# Substitutions in an antibody Fv against yeast GCS1

The target is the Arf-GAP domain of ADP-ribosylation factor GTPase-activating protein GCS1 from Saccharomyces cerevisiae.

Target sequence: RRRLLQLQKIGANKKCMDCGAPNPQWATPKFGAFICLECAGIHRGLGVHISFVRSITMDQFKPEELLRMEKGGNEPLTEWFKSHNIDLSLPQKVKYDNPVAEDYKEKLTCLCEDRVF

Starting Fv, numbered sequentially along each chain: VH: QVQLVESGGGVVRPGRSLRLSCAASGFTFSKYFMNWVRQAPGKGLEWVAYIFNNPNLTYYRDSVKGRFTISRDDSKNTLYLQMNSLRTEDTAVYYCARDLSPIGSPSINNQAMDVWGLGTTVTVSS VL: DIVMTQSPLSLSVTPGEPASISCRSSQSLLESDGDNYVDWYLQKPGHSPQLLIYLASKRASGVPDRFSGSGSGTEYTLKISRVEAEDVGVYYCMQDLKKPYTFGQGTKLEIK

Predicted starting complex, target first:
């Protein structure tokens, strides 16, 4: 819990991954990303197989989810999308529901399990 | 009291169109995701379409994609289903249904439907 | 698409006796968040569906505690500890893990 407060202070995590709103208070642990309330609503609606959300203040994170936030963050996800030609301005329905996004979730899982992607 | 009331059903020939409405009351409509679910005569339930609190974000089952359009007007607390190019297999009772969780509540990530309308009947026959 | 298979498809129960309905999915409905993405509905004769159980085991508001849900992975069960006359209808499980969301075929519960 205090860990999330520390992570929120790291650079790109200070702004919503999707819209840039300051001080995001929600997370999508599958992507290890910090998102605002409005964008969290959109992620919840994509379907849990794509993305699920947690409130940083109201929910308890499982150890695995916290680790994904630690190993991930907004900047690594941004660099992943850019390096794989995913336009960051795409609607979330397109940006997060594609093979590139699926590969990132697996890459992050491998990082959390100390495995090679 | 939380309530959903559908209207706009009827009997039409194949290839024609209908527009269903679902009037919502007793809750903050703009904070909820909404669904259409249908039930053919003597059959089970079939999910049709889903709309976010953001009206530009929609999902459809494959069999209606391109023919049906789900929409909402938050100023009128109304959900819509525009059904074009109707086929006999679209014959069903159509229910609107509210997602369990409003935006901003503690995270419940599933799409259970806690409030359902009474249904409106669509019959497509030659 | 995830296929949801209910058993039995029809059930006759003596009032006051327990009832059990099973739902099997073609793939696991357990998500990495620790939740099982199965909901249960009852459709009473002549009525629209009503939510009974969400996330496999959580009772919806106003649902009597004689209804309970359990299961994980691909196997899920709805139990009624003591069936009452008002419990007559068709019970559906639904998965909401992956679009398109899909229902089981239904289980008709009748009173003997």
């Amino acid at each position: 819990r205090r860990r999330l407060l520390q992570l929120q202070k790291i650079g790109a995590n200070k702004k919503c991954m999707d819209c840039g709103a300051p001080n995001p208070q929600w997370a999508t642990p599958k992507f290890g990303a910090f998102i605002c309330l409005e964008c969290a609503g959109i992620h919840r609606g994509l379907g849990v197989h794509i993305s699920f959300v947690r409130s940083i203040t109201m929910d308890q994170f499982k150890p695995e989810e916290l680790l994904r936030m630690e190993k991930g963050g907004n900047e690594p996800l941004t660099e992943w999308f850019k390096s794989h030609n995913i336009d960051l301005s795409l609607p979330q329905k397109v940006k997060y529901d594609n093979p590139v996004a699926e590969d990132y979730k697996e890459k992050l899982t491998c990082l959390c399990e100390d495995r090679v992607f | 009291q939380v309530q959903l009331v559908e209207s706009g059903g009827g009997v039409v020939r194949p290839g024609r169109s209908l527009r269903l409405s679902c009037a919502a009351s007793g809750f903050t409509f703009s904070k909820y995701f909404m669904n259409w679910v249908r039930q053919a005569p003597g059959k089970g339930l079939e999910w049709v379409a889903y709309i976010f609190n953001n009206p530009n974000l929609t999902y459809y089952r494959d069999s209606v994609k391109g023919r049906f359009t789900i929409s909402r007007d938050d100023s009128k607390n109304t959900l819509y289903l525009q059904m074009n190019s109707l086929r006999t297999e679209d014959t069903a009772v159509y229910y609107c249904a509210r997602d369990l969780s409003p935006i901003g509540s503690p995270s419940i990530n599933n799409q259970a439907m806690d409030v359902w309308g009474l249904g409106t009947t669509v019959t497509v026959s030659s | 698409d995830i296929v949801m298979t209910q058993s039995p498809l029809s059930l006759s129960v003596t009032p006051g006796e327990p009832a059990s309905i099973s739902c099997r999915s073609s793939q696991s409905l357990l998500e990495s968040d620790g939740d099982n993405y199965v909901d249960w509905y009852l459709q009473k004769p002549g009525h629209s569906p009503q939510l009974l159980i969400y996330l496999a085991s959580k009772r919806a508001s106003g649902v009597p505690d004689r209804f309970s849900g359990s299961g994980s992975g691909t196997e899920y069960t709805l139990k009624i500890s003591r069936v009452e006359a008002e419990d007559v209808g068709v019970y559906y499980c639904m998965q909401d893990l992956k679009k398109p969301y899909t229902f089981g075929q239904g289980t008709k519960l009748e009173i003997k």

All structures and binding outcomes here are computed rather than measured.

## Step 1: VH I103V, VH S105M and VL K98Y

With VH I103V, VH S105M and VL K98Y, predicted binding is looser than for the starting design, which is retained. VH V103 reaches target L37, VH M105 remains peripheral, and VL Y98 rests against target H49 as the lysine did. Elsewhere, VH F33 loses packing against target G41 and R44, and VH S101 loses its backbone hydrogen bond to that arginine, which may explain the decline.

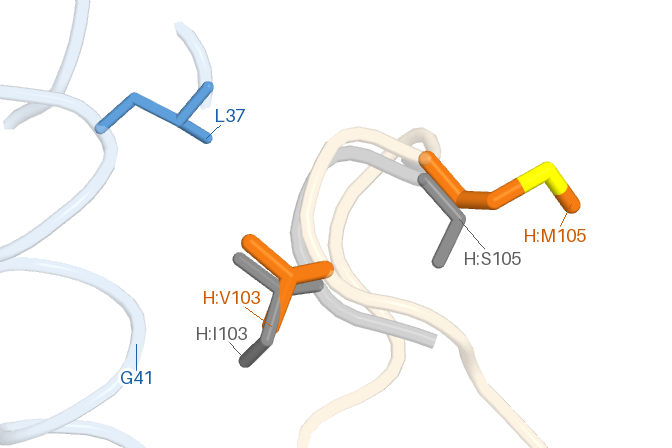
VH I103V and S105M, with old side chains in gray, new ones in orange, and target L37 and G41 in blue. Dashes in these pictures mark polar contacts in a single prediction; only those that persist from model to model count as bonds in the text.

## Step 2: VH S107A, VL D33M and VL L97H

Grafting VH S107A, VL D33M and VL L97H onto the starting design slightly improves its predicted grip, and all three are carried forward. In CDR-L1, the longer methionine keeps contact with target F52, reaches target E64, E65 and R68, and adds a backbone hydrogen bond to target K62. That lysine also gains a salt bridge with VL D35. These gains may offset the lost serine hydroxyl's bonds to target V53 and D59. VL H97 keeps the leucine's contacts.

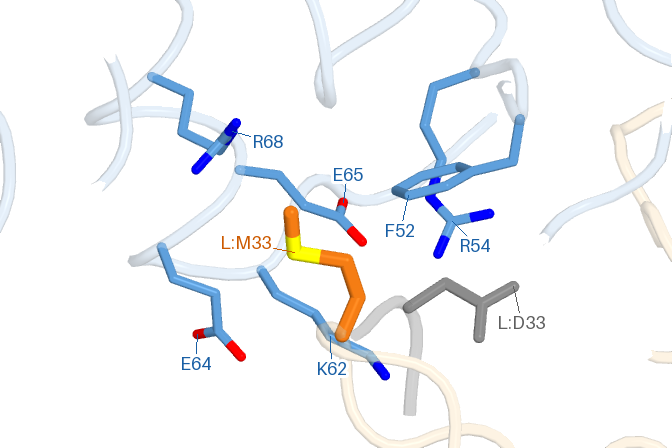
VL D33M with target F52, K62, E64, E65 and R68.

## Step 3: VH I103L, VH S105E and VL H97L

If the binder takes on VH I103L, VH S105E and VL H97L, its complex is expected to form about as readily, so none is kept. VH L103 meets target L37, while VH E105 only grazes target W26 and M58. At VL 97, leucine and histidine both contact target V48 and bond to target H49 through their backbone.

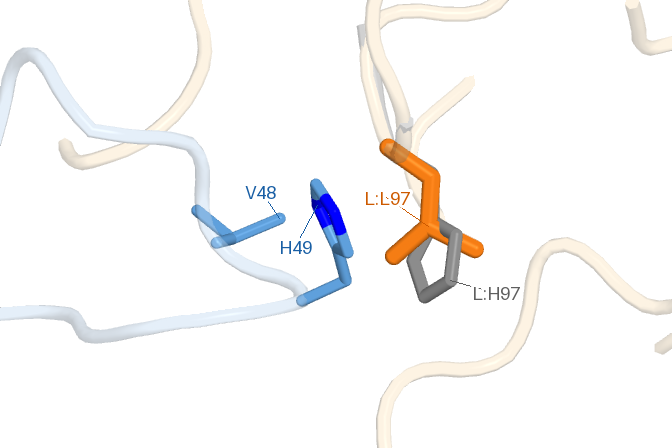
VL H97L with target V48 and H49.

## Step 4: VH F33R, VH F52L and VH N109M

Compared with the best design so far, VH F33R, F52L and N109M are predicted to reduce affinity greatly and are discarded. Beforehand, the phenylalanines cover target helix residues I42, R44 and G45, while the asparagine lies against target F52 and hydrogen-bonds to the backbone of target V53. Methionine cannot reproduce that bond, and an arginine near target R44 could be repelled. Both explanations are tentative because the variant cannot be placed reliably on the target.

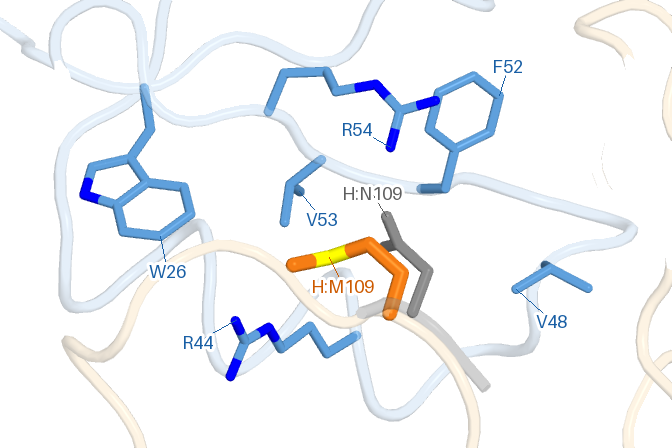
VH N109M with target R44, F52, V53 and R54.

## Step 5: VH N53M

VH N53M is predicted to be affinity-neutral and is not adopted. Neither side chain at this CDR-H2 position makes a consistent target contact, and the neighboring VH F52 and L57 merely rearrange their packing along the target helix.

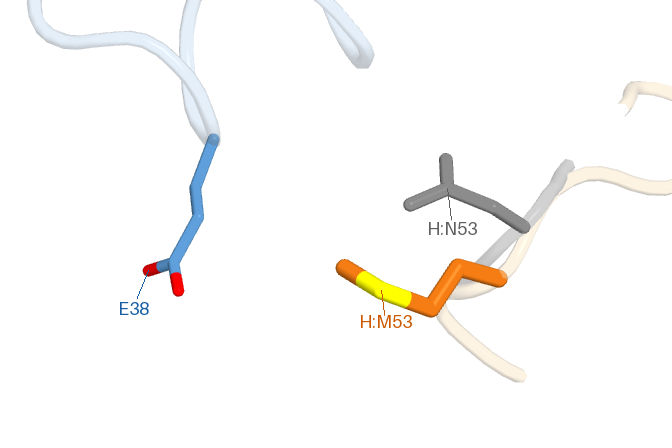
VH N53M with target E38.

## Step 6: VH F52K, VH D99E and VL D96W

With VH F52K, VH D99E and VL D96W, predicted binding is on par with the best design so far, which stands. VH K52 still contacts target I42, plausibly through its hydrocarbon stem. VH E99 preserves the salt bridge to target R44, and the bulky VL W96 turns a marginal contact with target V48 into packing. Losses elsewhere, including VH A107 against target V53, may cancel any gain.

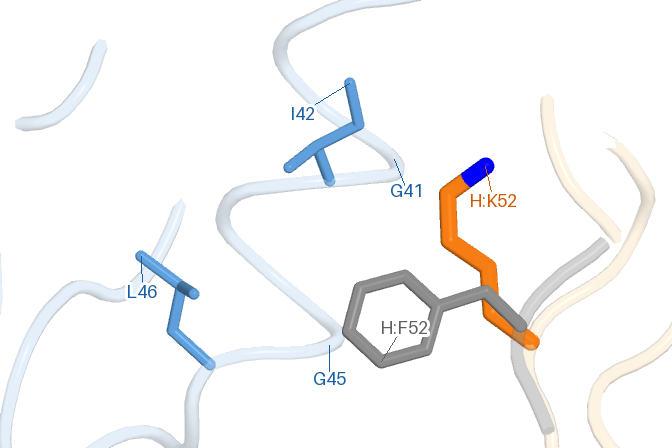
VH F52K with target G41, I42, G45 and L46.

## Step 7: VH D99E, VH A107H and VH Q111H

Introducing VH D99E, A107H and Q111H into CDR-H3 loosens the predicted grip, and the set is dropped. VH E99 and H111 maintain the existing bonds to target R44. VH H107 gains packing and a side-chain hydrogen bond with target D59 but leaves target V53, suggesting that its ring fits less well than alanine's methyl group.

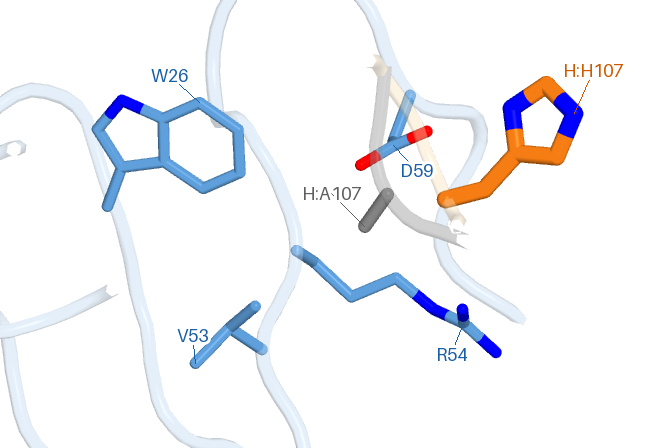
VH A107H with target W26, V53, R54 and D59.

## Step 8: VH F52L

VH F52L alone, compared with the best design so far, is predicted to enhance affinity and is carried forward. The phenylalanine contacts target I42 and G45, whereas the leucine here retains only G45. A smaller hydrophobic group may sit more comfortably against the helix, but the contacts do not explain the gain. The result points to VH F33R, N109M or the combination as the problem in step 4.

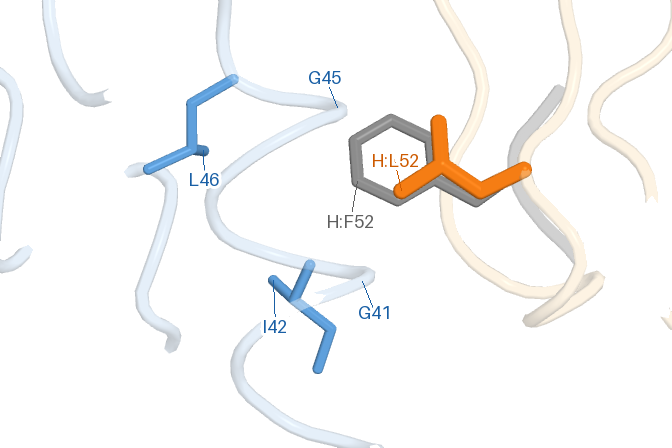
VH F52L with target G41, I42, G45 and L46.

## Step 9: VL H97T

The prediction for VL H97T is affinity-neutral, so histidine stays. Threonine preserves this CDR-L3 position's packing against target V48 and adds backbone hydrogen bonding with target H49, while VH N110 loses its bond to target R44. An aromatic ring appears unnecessary here.

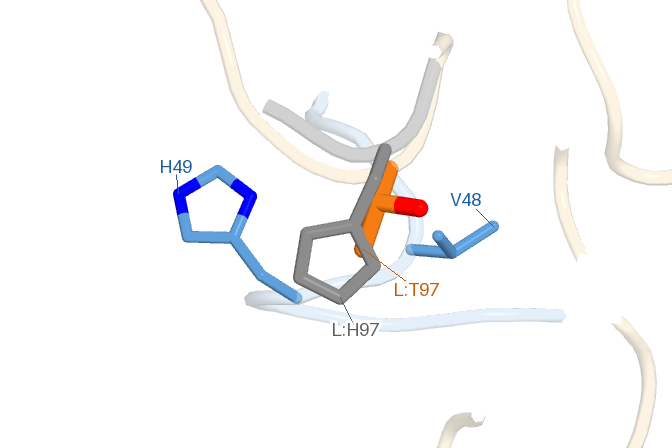
VL H97T with target V48 and H49.

## Step 10: VH Y50H, VH N109I and VL M33E

With VH Y50H, VH N109I and VL M33E, predicted binding is far looser, and all three are rejected. The shorter VH H50 loses tyrosine's hydrogen bond to the backbone of target G45. Nonpolar VH I109 loses both the bond to target V53 and the packing against target F52. VL E33 covers less of the target than methionine, and the salt bridge from VH D99 to target R44 disappears. The lost bonds to the target backbone are a plausible cause, although no substitution is isolated.

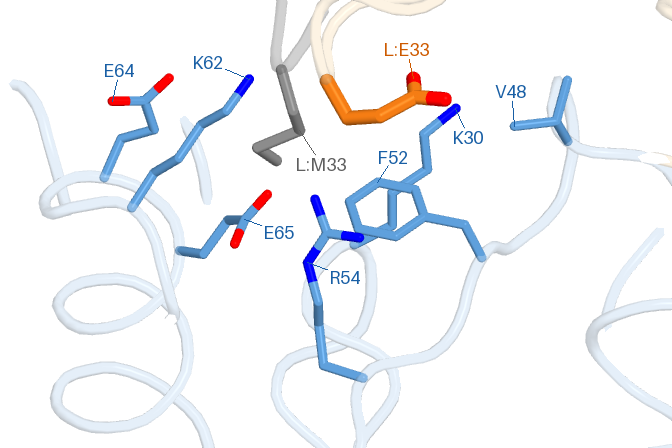
VL M33E with target K30, F52, K62 and E65.

## Step 11: VH D99I, VH S105V and VL Y37F

Grafting VH D99I, VH S105V and VL Y37F onto the best design so far leaves its predicted grip about the same, and none is retained. Isoleucine removes the salt bridge to target R44, while VH V105 stays peripheral. VL F37 keeps target V48 and adds target F52. This packing, or a new backbone bond from VH P102 to target R44, may compensate for the missing charge pair.

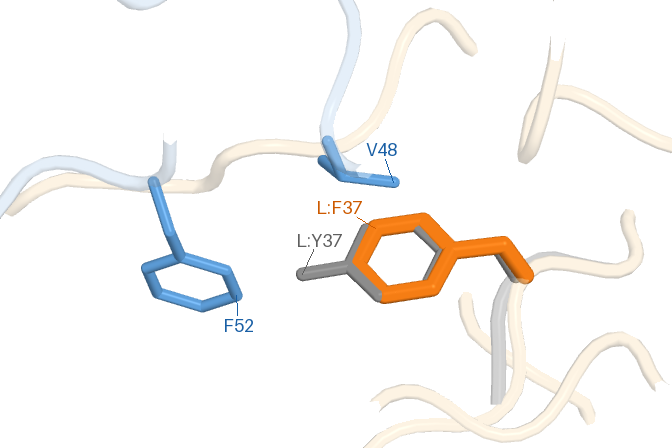
VL Y37F with target V48 and F52.

## Step 12: VL M33H

If the binder acquires VL M33H, its complex is expected to form about as readily, so methionine stays. Histidine keeps the packing with target F52 and the backbone bond to target K62, but gives up target K30, E65 and R68. Methionine's wider reach therefore seems to add little.

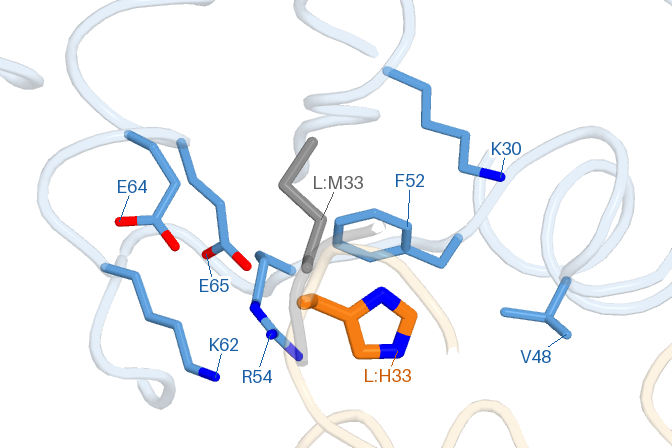
VL M33H with target K30, F52, K62 and E65.

## Step 13: VH A107S, VL M33D and VL H97L

VH A107S, VL M33D and VL H97L are predicted to preserve affinity, and the best design so far is unchanged. Serine regains its hydrogen bonds to target V53 and D59, aspartate contacts only target F52, and leucine still meets target V48. This reverses step 2, whose slight advantage is not evident with VH L52 present.

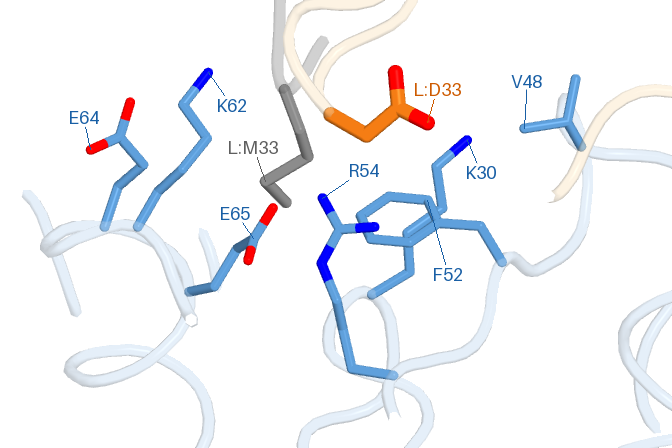
VL M33D with target K30, F52, K62 and E65.

## Step 14: VH I103L, VL M33D and VL K98S

Against the best design so far, VH I103L, VL M33D and VL K98S are predicted to enhance affinity, and all are carried forward. VH L103 exchanges a glancing contact with target G41 for hydrophobic packing against target L37. VL D33 loses methionine's reach but keeps target F52 and gains a backbone bond to target R54. VL S98 largely withdraws from target H49, where a small, uncharged residue may be easier to accommodate. Credit cannot be assigned, and the first two substitutions also occur in neutral sets.

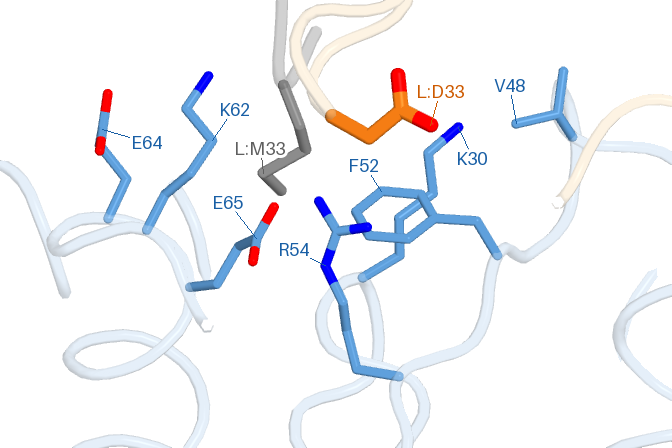
VL M33D with target F52, R54 and K62.

## Step 15: VH S105A, VH A107G and VL H97L

The combination of VH S105A, VH A107G and VL H97L is predicted to be affinity-reducing and is set aside. VH A105 remains marginal, VH G107 loses packing with target V53, and VL L97 loses it with target H49. Glycine may also make CDR-H3 more flexible, consistent with the lost backbone bond from VH I108 to target R44.

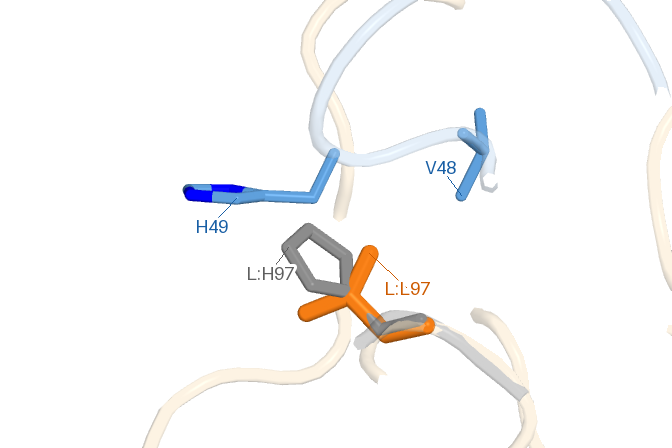
VL H97L with target V48 and H49.

## The resulting design

The overall best design carries VH F52L, I103L and S107A with VL L97H and K98S, while VL 33 is again aspartate. It is predicted to bind far better than the starting design, with a confidently modelled interface.

Final sequence: VH: QVQLVESGGGVVRPGRSLRLSCAASGFTFSKYFMNWVRQAPGKGLEWVAYILNNPNLTYYRDSVKGRFTISRDDSKNTLYLQMNSLRTEDTAVYYCARDLSPLGSPAINNQAMDVWGLGTTVTVSS VL: DIVMTQSPLSLSVTPGEPASISCRSSQSLLESDGDNYVDWYLQKPGHSPQLLIYLASKRASGVPDRFSGSGSGTEYTLKISRVEAEDVGVYYCMQDHSKPYTFGQGTKLEIK

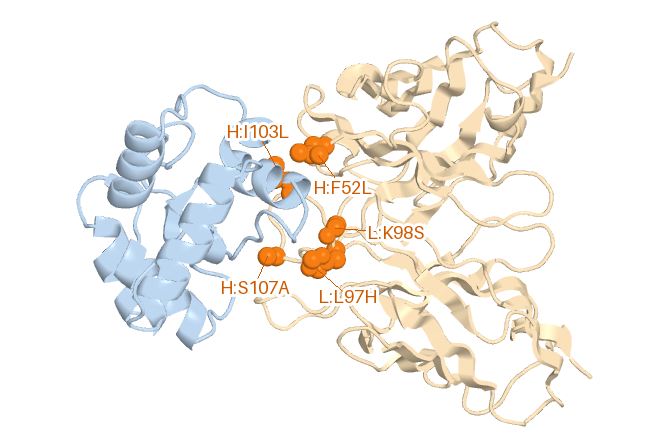
The final complex, with the target pale blue, the binder pale orange, and side chains that differ from the start as orange spheres.

## What the target wants from a binder

The predictions favor hydrophobic cover over the target helix spanning L37 to L46, supplied by VH F33, L52, L57, Y59 and L103. Leucine in place of phenylalanine at VH 52 is the only improvement isolated to one substitution.

They also favor side chains that hydrogen-bond to the target backbone: VH Y50 to target G45, and VH N109 to target V53. CDR-H3 surrounds target R44 with hydrogen bonds, although the VH D99 salt bridge appears replaceable. Small alanine or serine suits VH 107.

VL Y37 and H97 cover target V48, and acidic VL E31 pairs with target K30. VL 33 and 97 tolerate several side chains, and the favored combination has serine at VL 98. Enlarging VH 53 or 105 shows no benefit.

The main change to avoid is a hydrophobic replacement of VH N109, which is common to both large predicted losses. Arginine at VH 33, histidine at VH 50, and histidine or glycine at VH 107 also warrant caution, though all these warnings come from combined substitutions.